# Mutating a nanobody against Nocardia acyl-CoA-binding protein

The target is acyl-CoA-binding protein from Nocardia: MTDSQDAFEAAHADVRGLTPPPSQGVALQLYAYFQQAVVGDNTTEPPADDDSDARAKWNLWAGMKGMSRQEARSEYIALVENLKRLAGR

The starting nanobody, numbered sequentially along the chain: EVQLQASGGGLVQAGGSLRLSCAASGRFAGLYAMAWFRQAPGKEREFVTAISRSGSSTSYTDSVKGRFTISRDNAKNTVYLEMNSLKPEDTAVYYCATLLVGVGYSSDYYNNVHYWGQGTQVTVSS

Predicted starting complex, target first:
């Protein structure tokens, strides 16, 4: 079984080189899975209501409460693999 | 950029069955968890069920558990809702939607919808 941390780091590097870049909705998913994998559950204070981008990121990460770091790495890796297939890699 | 087309609604007698479909199109259509919501006349749009990107995880509101089944065919980018043992209180416009959140980890699906589909009317007569 491949070390999931190594695969996660490779996926993170791969996604930065993708063209065209992911859509906003996919990018939000990537952000939230990354935060859940690296930090775990969101225990931070929500950002101000007038920052809609920060609020969307915060909400999506908060919605993953209870997802283990390993599960989050797996979801991130799977999403990047799908993006690579769409890009022809 | 995802476009959603819901279909399969209609009129059915109580105890009957319907199957709704939601076809998703667009470059990234297959990269979202999907959900069904419904809105009865004079009420707020409410969560019904969701399915994860892979199809491996599902969630249901309590009132439909055991009667409704969500599934997806990722080769066709289509999500299905099989509705059995329908009751008059199931009467609503049903909407499919893409979700930004994973399934089974959050109860706040409504506030994490990215794209909404057009509704399809389901009417259950007594």
């Amino acid at each position: 079984m491949t070390d999931s941390q190594d695969a996660f780091e490779a996926a993170h590097a791969d996604v930065r080189g993708l063209t065209p870049p992911p859509s906003q909705g996919v990018a939000l998913q990537l952000y939230a899975y990354f935060q859940q994998a690296v930090v775990g559950d969101n225990t931070t204070e929500p950002p101000a209501d007038d920052d809609s981008d920060a609020r969307a990121k915060w909400n999506l990460w908060a919605g993953m409460k209870g997802m283990s770091r390993q599960e989050a790495r797996s979801e991130y890796i799977a999403l990047v693999e799908n993006l690579k297939r769409l890009a022809g890699r | 950029e995802v476009q959603l087309q819901a279909s399969g609604g209609g009129l059915v007698q109580a105890g009957g069955s319907l199957r709704l479909s939601c076809a998703a199109s667009g470059r990234f259509a297959g990269l979202y968890a999907m959900a069904w919501f419904r809105q009865a006349p004079g009420k707020e749009r409410e969560f019904v069920t969701a399915i994860s990107r892979s199809g491996s995880s599902t969630s249901y509101t309590d009132s439909v558990k055991g009667r409704f089944t969500i599934s997806r065919d990722n080769a066709k980018n289509t999500v299905y809702l099989e509705m059995n043992s329908l009751k008059p209180e199931d009467t609503a416009v049903y909407y499919c939607a893409t979700l930004l959140v994973g399934v089974g980890y959050s109860s706040d699906y409504y506030n994490n919808v990215h794209y909404w589909g057009q509704g399809t009317q389901v009417t259950v007569s007594s």

All structures and binding effects described here are computed predictions rather than measurements.

Step 1. According to the structural model, mutating R to Y at position 27, in the binder's CDR1, increases binding to the target. Both side chains lie against target P20 and L86 and hydrogen-bond to the L86 backbone, while binder S106 loses its contact with target G63. The contacts do not explain the gain, though an aromatic ring may suit proline and leucine better than a flexible, charged chain does. Y27 is carried forward.

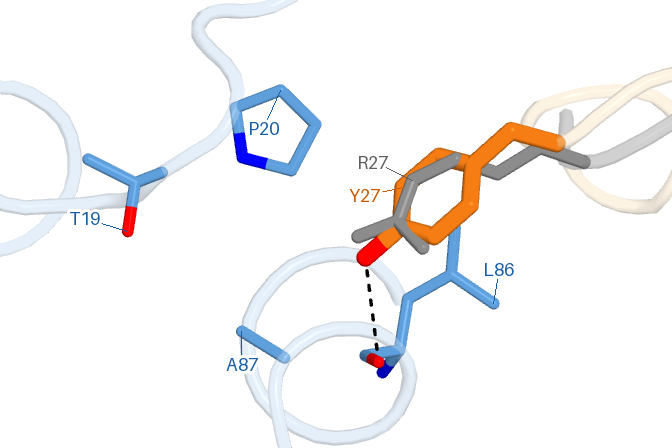
R to Y at position 27 near target P20 and L86, with the old side chain in gray, the new one in orange and target residues in blue. The close-ups each come from a single predicted structure, whose polar contacts are dashed; some don't hold up in repeat predictions, and the text doesn't count them.

Step 2. For the variant with L to M at position 99, in CDR3, the predicted affinity holds steady. Leucine only grazes target Q29, and methionine makes no lasting contact with the target, so there is probably little at stake in this hydrophobic exchange. L99 stays.

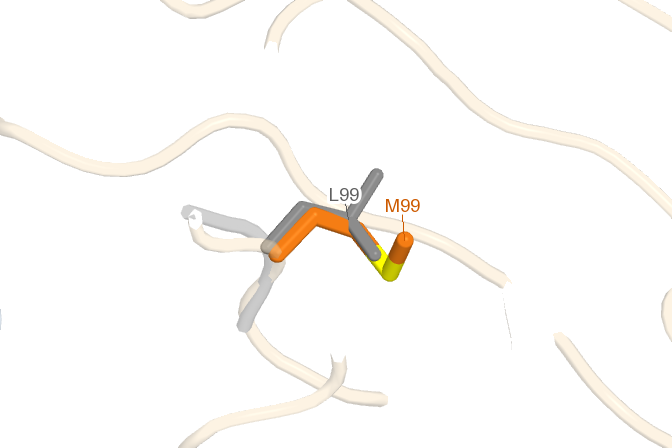
L to M at position 99, with no target residue close enough to draw.

Step 3. With K in place of L at position 31, in CDR1, the binder is predicted to grip the target far worse. Leucine nestles among the target's helical residues V26, L79, N82, L83 and L86, and its backbone hydrogen-bonds to target Q29. The lysine variant cannot be placed reliably on the target, presumably because burying a charge in this largely nonpolar pocket is costly. L31 stays.

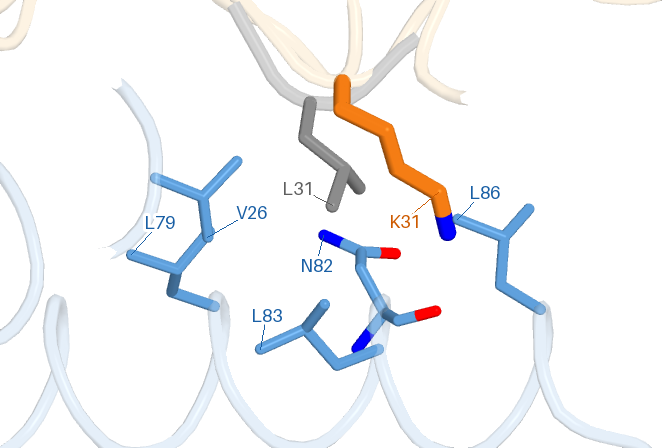
L to K at position 31, laid onto the earlier design's pose, with target V26, L79, N82, L83 and L86.

Step 4. In the model, L to F at position 31 decreases binding. Phenylalanine keeps leucine's contacts, and binder Y105 gains a contact with target G66 and a hydrogen bond to E71. However, binder Y27 loses its hydrogen bond to target L86, and binder Y32 leaves target V26. The bulkier ring may fit the pocket only by displacing its CDR1 neighbors, so the mutation is dropped.

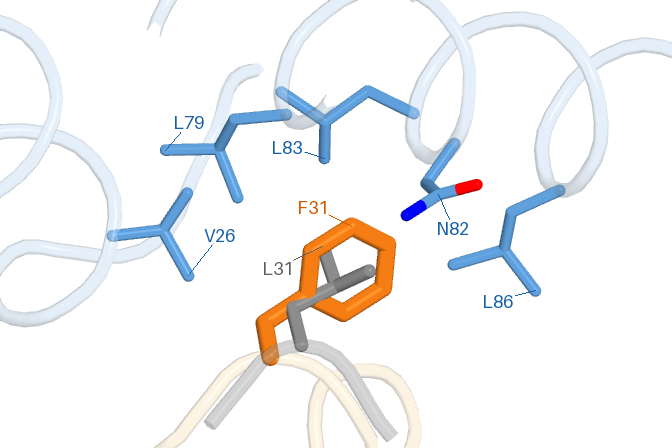
L to F at position 31, among target V26, L79, N82, L83 and L86.

Step 5. For the variant with F to M at position 28, in CDR1, the computed affinity declines sharply. Phenylalanine spans target P22, S23, V26, L83 and L86, while methionine reaches all but L86. Binder Y27 also leaves L86, turning to target S23 and the P21 backbone, and binder Y32 loses target V26. The broad ring seems to hold this part of CDR1 in place, and F28 is retained.

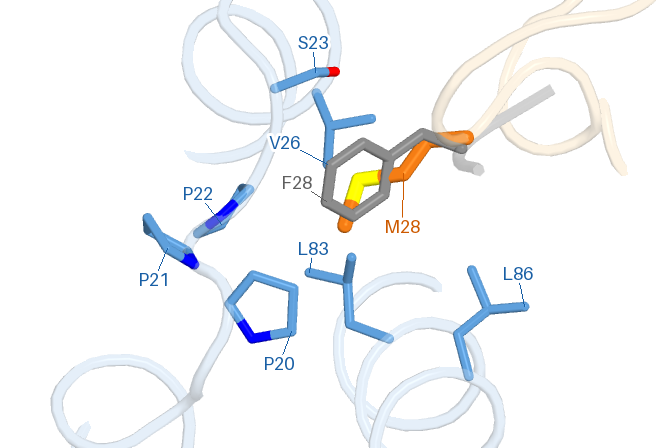
F to M at position 28, with target residues including P22, S23, V26, L83 and L86.

Step 6. With E replacing N at position 112, in CDR3, the modelled grip is far worse. Asparagine merely brushes target N59 and L60, yet the glutamate variant has no dependable bound arrangement. Such light contacts do not explain the loss, although a longer, negatively charged side chain may be poorly tolerated here. N112 stays.

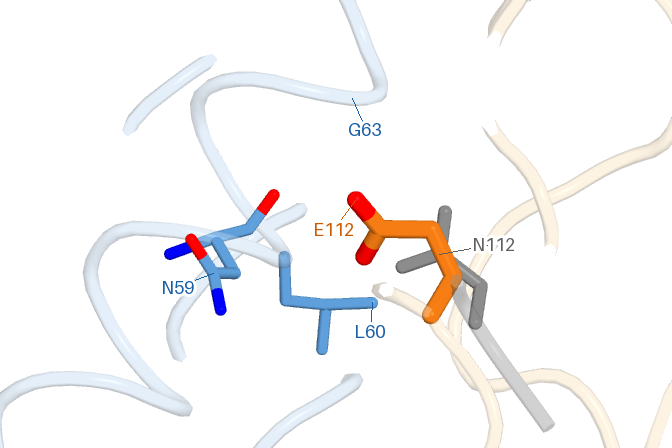
N to E at position 112, near target N59, L60 and G63.

Step 7. According to the structural model, F to V at position 28 decreases binding. Valine keeps none of phenylalanine's target contacts. Binder Y27 loses target P20 and its hydrogen bond to L86, and binder L31 loses target N82. New hydrogen bonds, from the binder's G30 backbone to target N82 and from binder R53 to target Y33, may help explain why valine costs less than methionine. Both results suggest a need for the ring, so F28 remains.

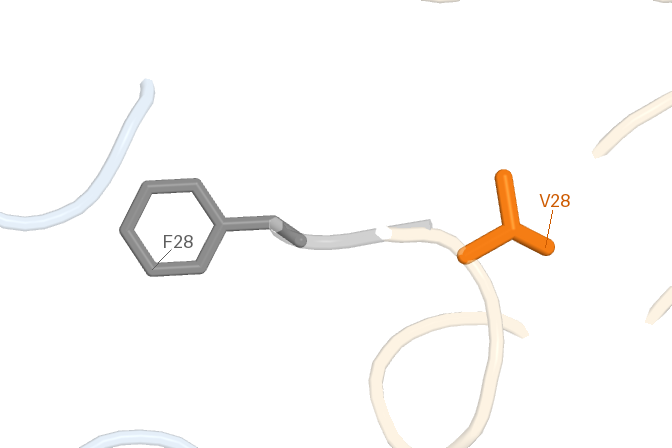
F to V at position 28, with the old binder laid onto the new pose and no target residue close enough to draw.

Step 8. For the variant with N to G at position 112, the predicted affinity is about the same. The faint contacts with target N59 and L60 disappear, while binder L100 gains target L28 and binder Y105 gains target G66 and E71. Asparagine thus appears dispensable, which suggests that the trouble in step 6 comes from what glutamate adds. The best design so far keeps N112.

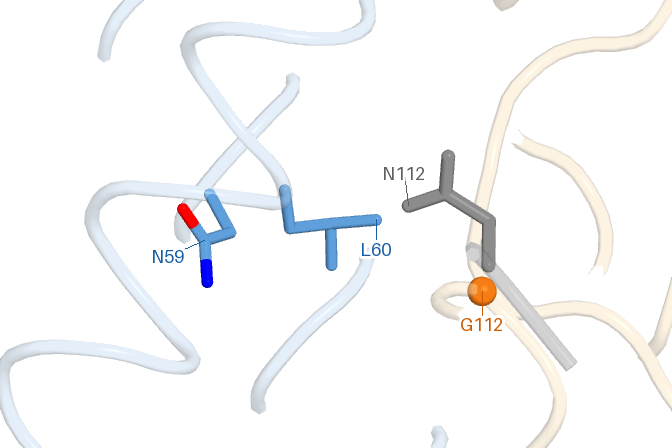
N to G at position 112, beside target N59 and L60.

Step 9. With L changed to F at position 100, in CDR3, the binder is expected to grip far worse. Leucine rests on the target's helical residues G25, Q29 and L60. Phenylalanine trades Q29 for L28, and binder S106 regains target G63. These modest changes do not account for so large a loss, but the rigid ring may be the wrong shape for the site. L100 stays.

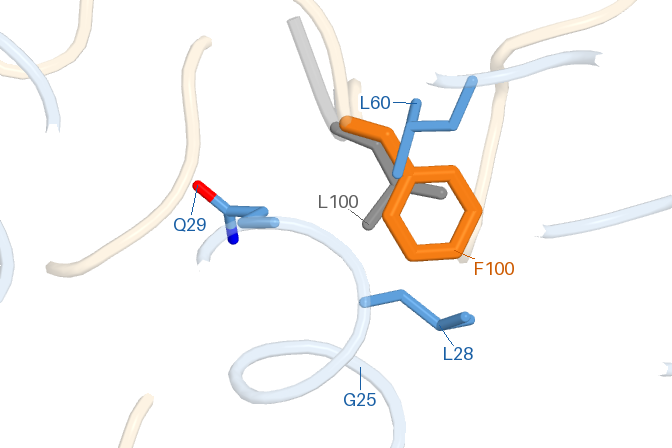
L to F at position 100, with target G25, L28, Q29 and L60.

Step 10. In the model, G to A at position 102, in CDR3, increases binding. Glycine's backbone hydrogen bond to target Y33 gives way to light contacts with Y33, M64 and M67. Binder Y105 now also lies against target M64 and G66 and hydrogen-bonds to E71. Alanine restricts the backbone and may steady the loop, though the G66 and E71 contacts also appear in steps 4 and 8 without an overall gain. A102 joins Y27 in the best design so far.

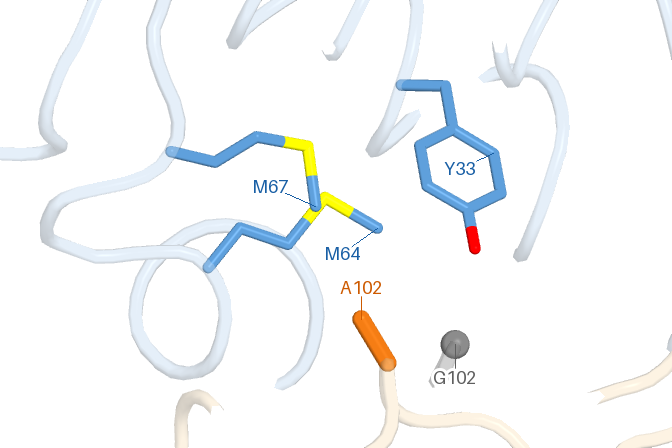
G to A at position 102, near target Y33, M64 and M67.

Step 11. For the variant with Y to D at position 27, the computed affinity declines. Aspartate only skims target L86, giving up tyrosine's contact with P20 and its hydrogen bond. Binder F28 loses target P22 and binder S106 loses target G63, although binder R53 gains a hydrogen bond to the target's E75 backbone. Aspartate is probably too short and polar to cover this patch, and Y27 stays.

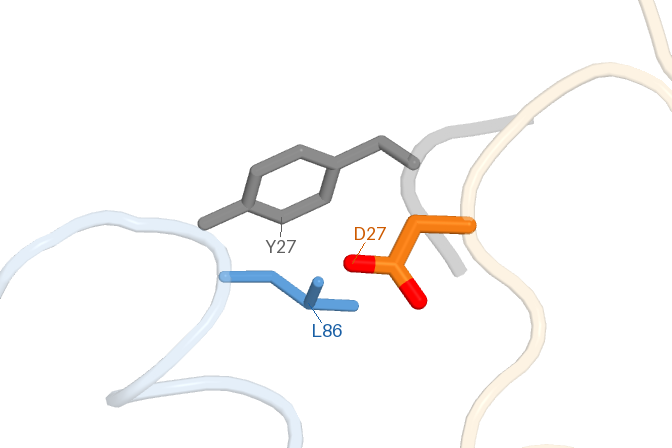
Y to D at position 27, with the old binder laid onto the new pose and target L86 drawn.

Step 12. With S in place of Y at position 27, the predicted grip is far worse. Serine holds neither target P20 nor L86, and nothing elsewhere compensates. Arginine and tyrosine both span these residues, whereas aspartate and serine fall short, so reach seems to matter. Y27 is kept.

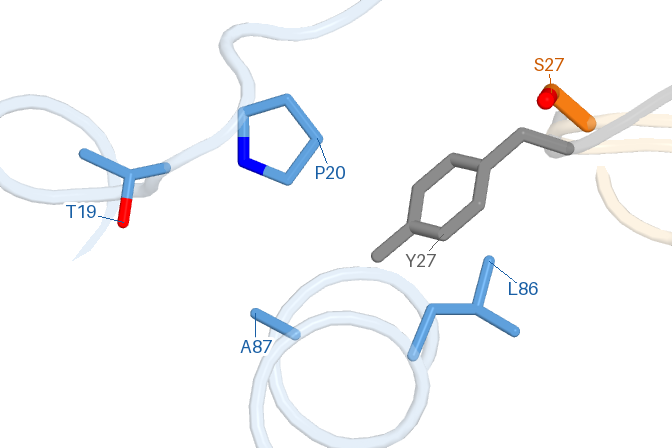
Y to S at position 27, with target T19, P20, L86 and A87.

Step 13. According to the structural model, L to M at position 31 leaves binding essentially unaffected. Methionine loses target L86 but keeps V26, L79, N82, L83 and the backbone hydrogen bond to Q29. Taken with lysine and phenylalanine, this suggests a pocket that wants an uncharged, nonaromatic side chain of about leucine's size. L31 stays.

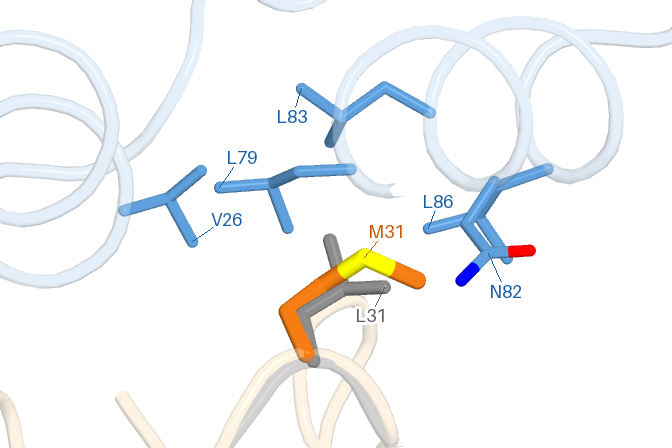
L to M at position 31, among target V26, L79, N82, L83 and L86.

Step 14. For the variant with L to E at position 100, the modelled affinity falls steeply. In the best design so far, leucine touches target G25 and L60. Glutamate keeps only L60, and a new contact between binder A102 and target M64 does not make up the loss. Neither glycine nor leucine can offset a carboxylate's charge, which probably makes it costly here. The mutation is dropped.

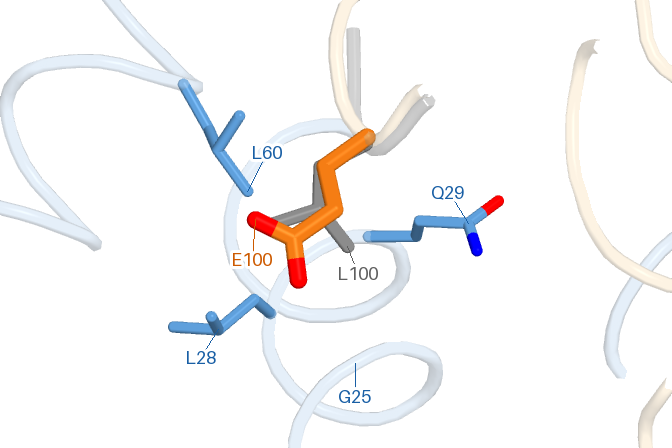
L to E at position 100, with target G25, L28, Q29 and L60.

Step 15. With L changed to D at position 100, the binder is predicted to grip far worse. Aspartate likewise keeps target L60 and loses G25, so shortening the acid does not help. Together with phenylalanine, the two acids suggest that both nonpolar character and leucine's shape matter. L100 remains.

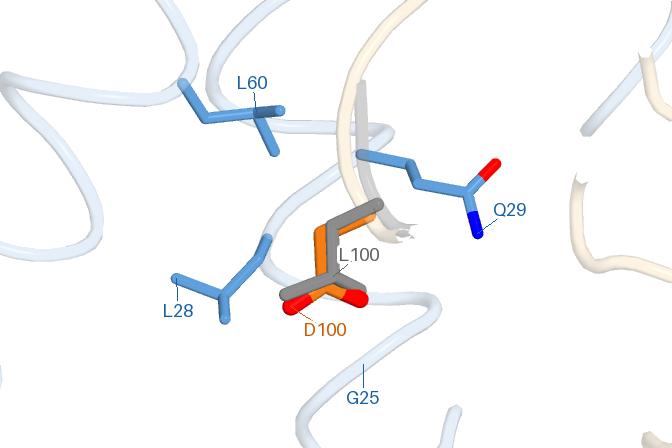
L to D at position 100, with target G25, L28, Q29 and L60.

Step 16. In the model, V to I at position 103, in CDR3, increases binding. Neither residue makes lasting contact with the target, so direct contacts cannot explain the gain. The extra carbon may improve packing within the binder and support the loop. I103 is carried forward.

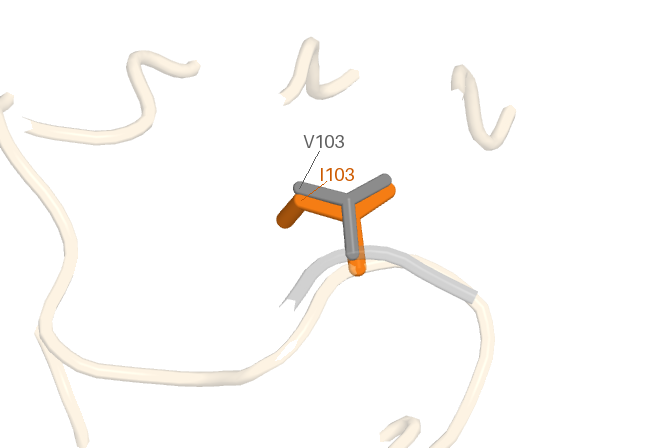
V to I at position 103, with no target residue close enough to draw.

The best design overall carries Y27, A102 and I103. Its interface is modelled with confidence, and it is predicted to bind far better than the starting nanobody.

Its sequence is: EVQLQASGGGLVQAGGSLRLSCAASGYFAGLYAMAWFRQAPGKEREFVTAISRSGSSTSYTDSVKGRFTISRDNAKNTVYLEMNSLKPEDTAVYYCATLLVAIGYSSDYYNNVHYWGQGTQVTVSS

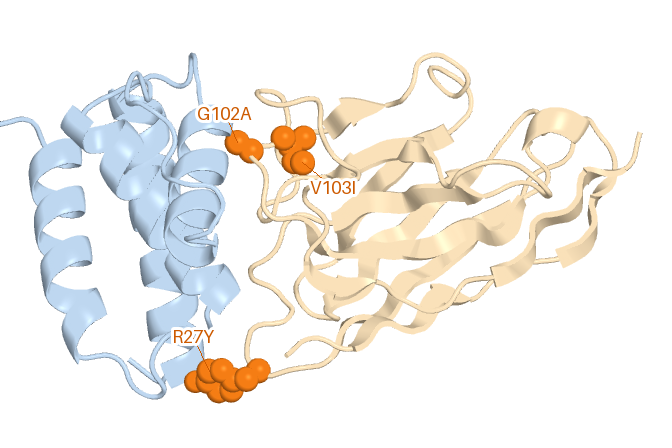
The final complex, with the target in pale blue, the binder in pale orange and the side chains that differ from the start as orange spheres.

For this target, the predictions favor a binder whose CDR1 covers the largely nonpolar surface formed by target P20, P22, V26, L79, L83 and L86. Binder position 27 does best with tyrosine, which spans target P20 and L86 and hydrogen-bonds to the L86 backbone. Position 28 prefers phenylalanine, and position 31 leucine or methionine. In CDR3, the predictions favor leucine at 100 against target G25, with alanine at 102 and isoleucine at 103, which may help by shaping the loop. Binder R53 forms a salt bridge with target E75, and binder Y105 lies on target M64, G66 and M67 and hydrogen-bonds to E71, but neither position is tested by mutation.

The predictions argue against short polar side chains at binder position 27, loss of the ring at 28, lysine or phenylalanine at 31, acids or phenylalanine at 100, and glutamate at 112.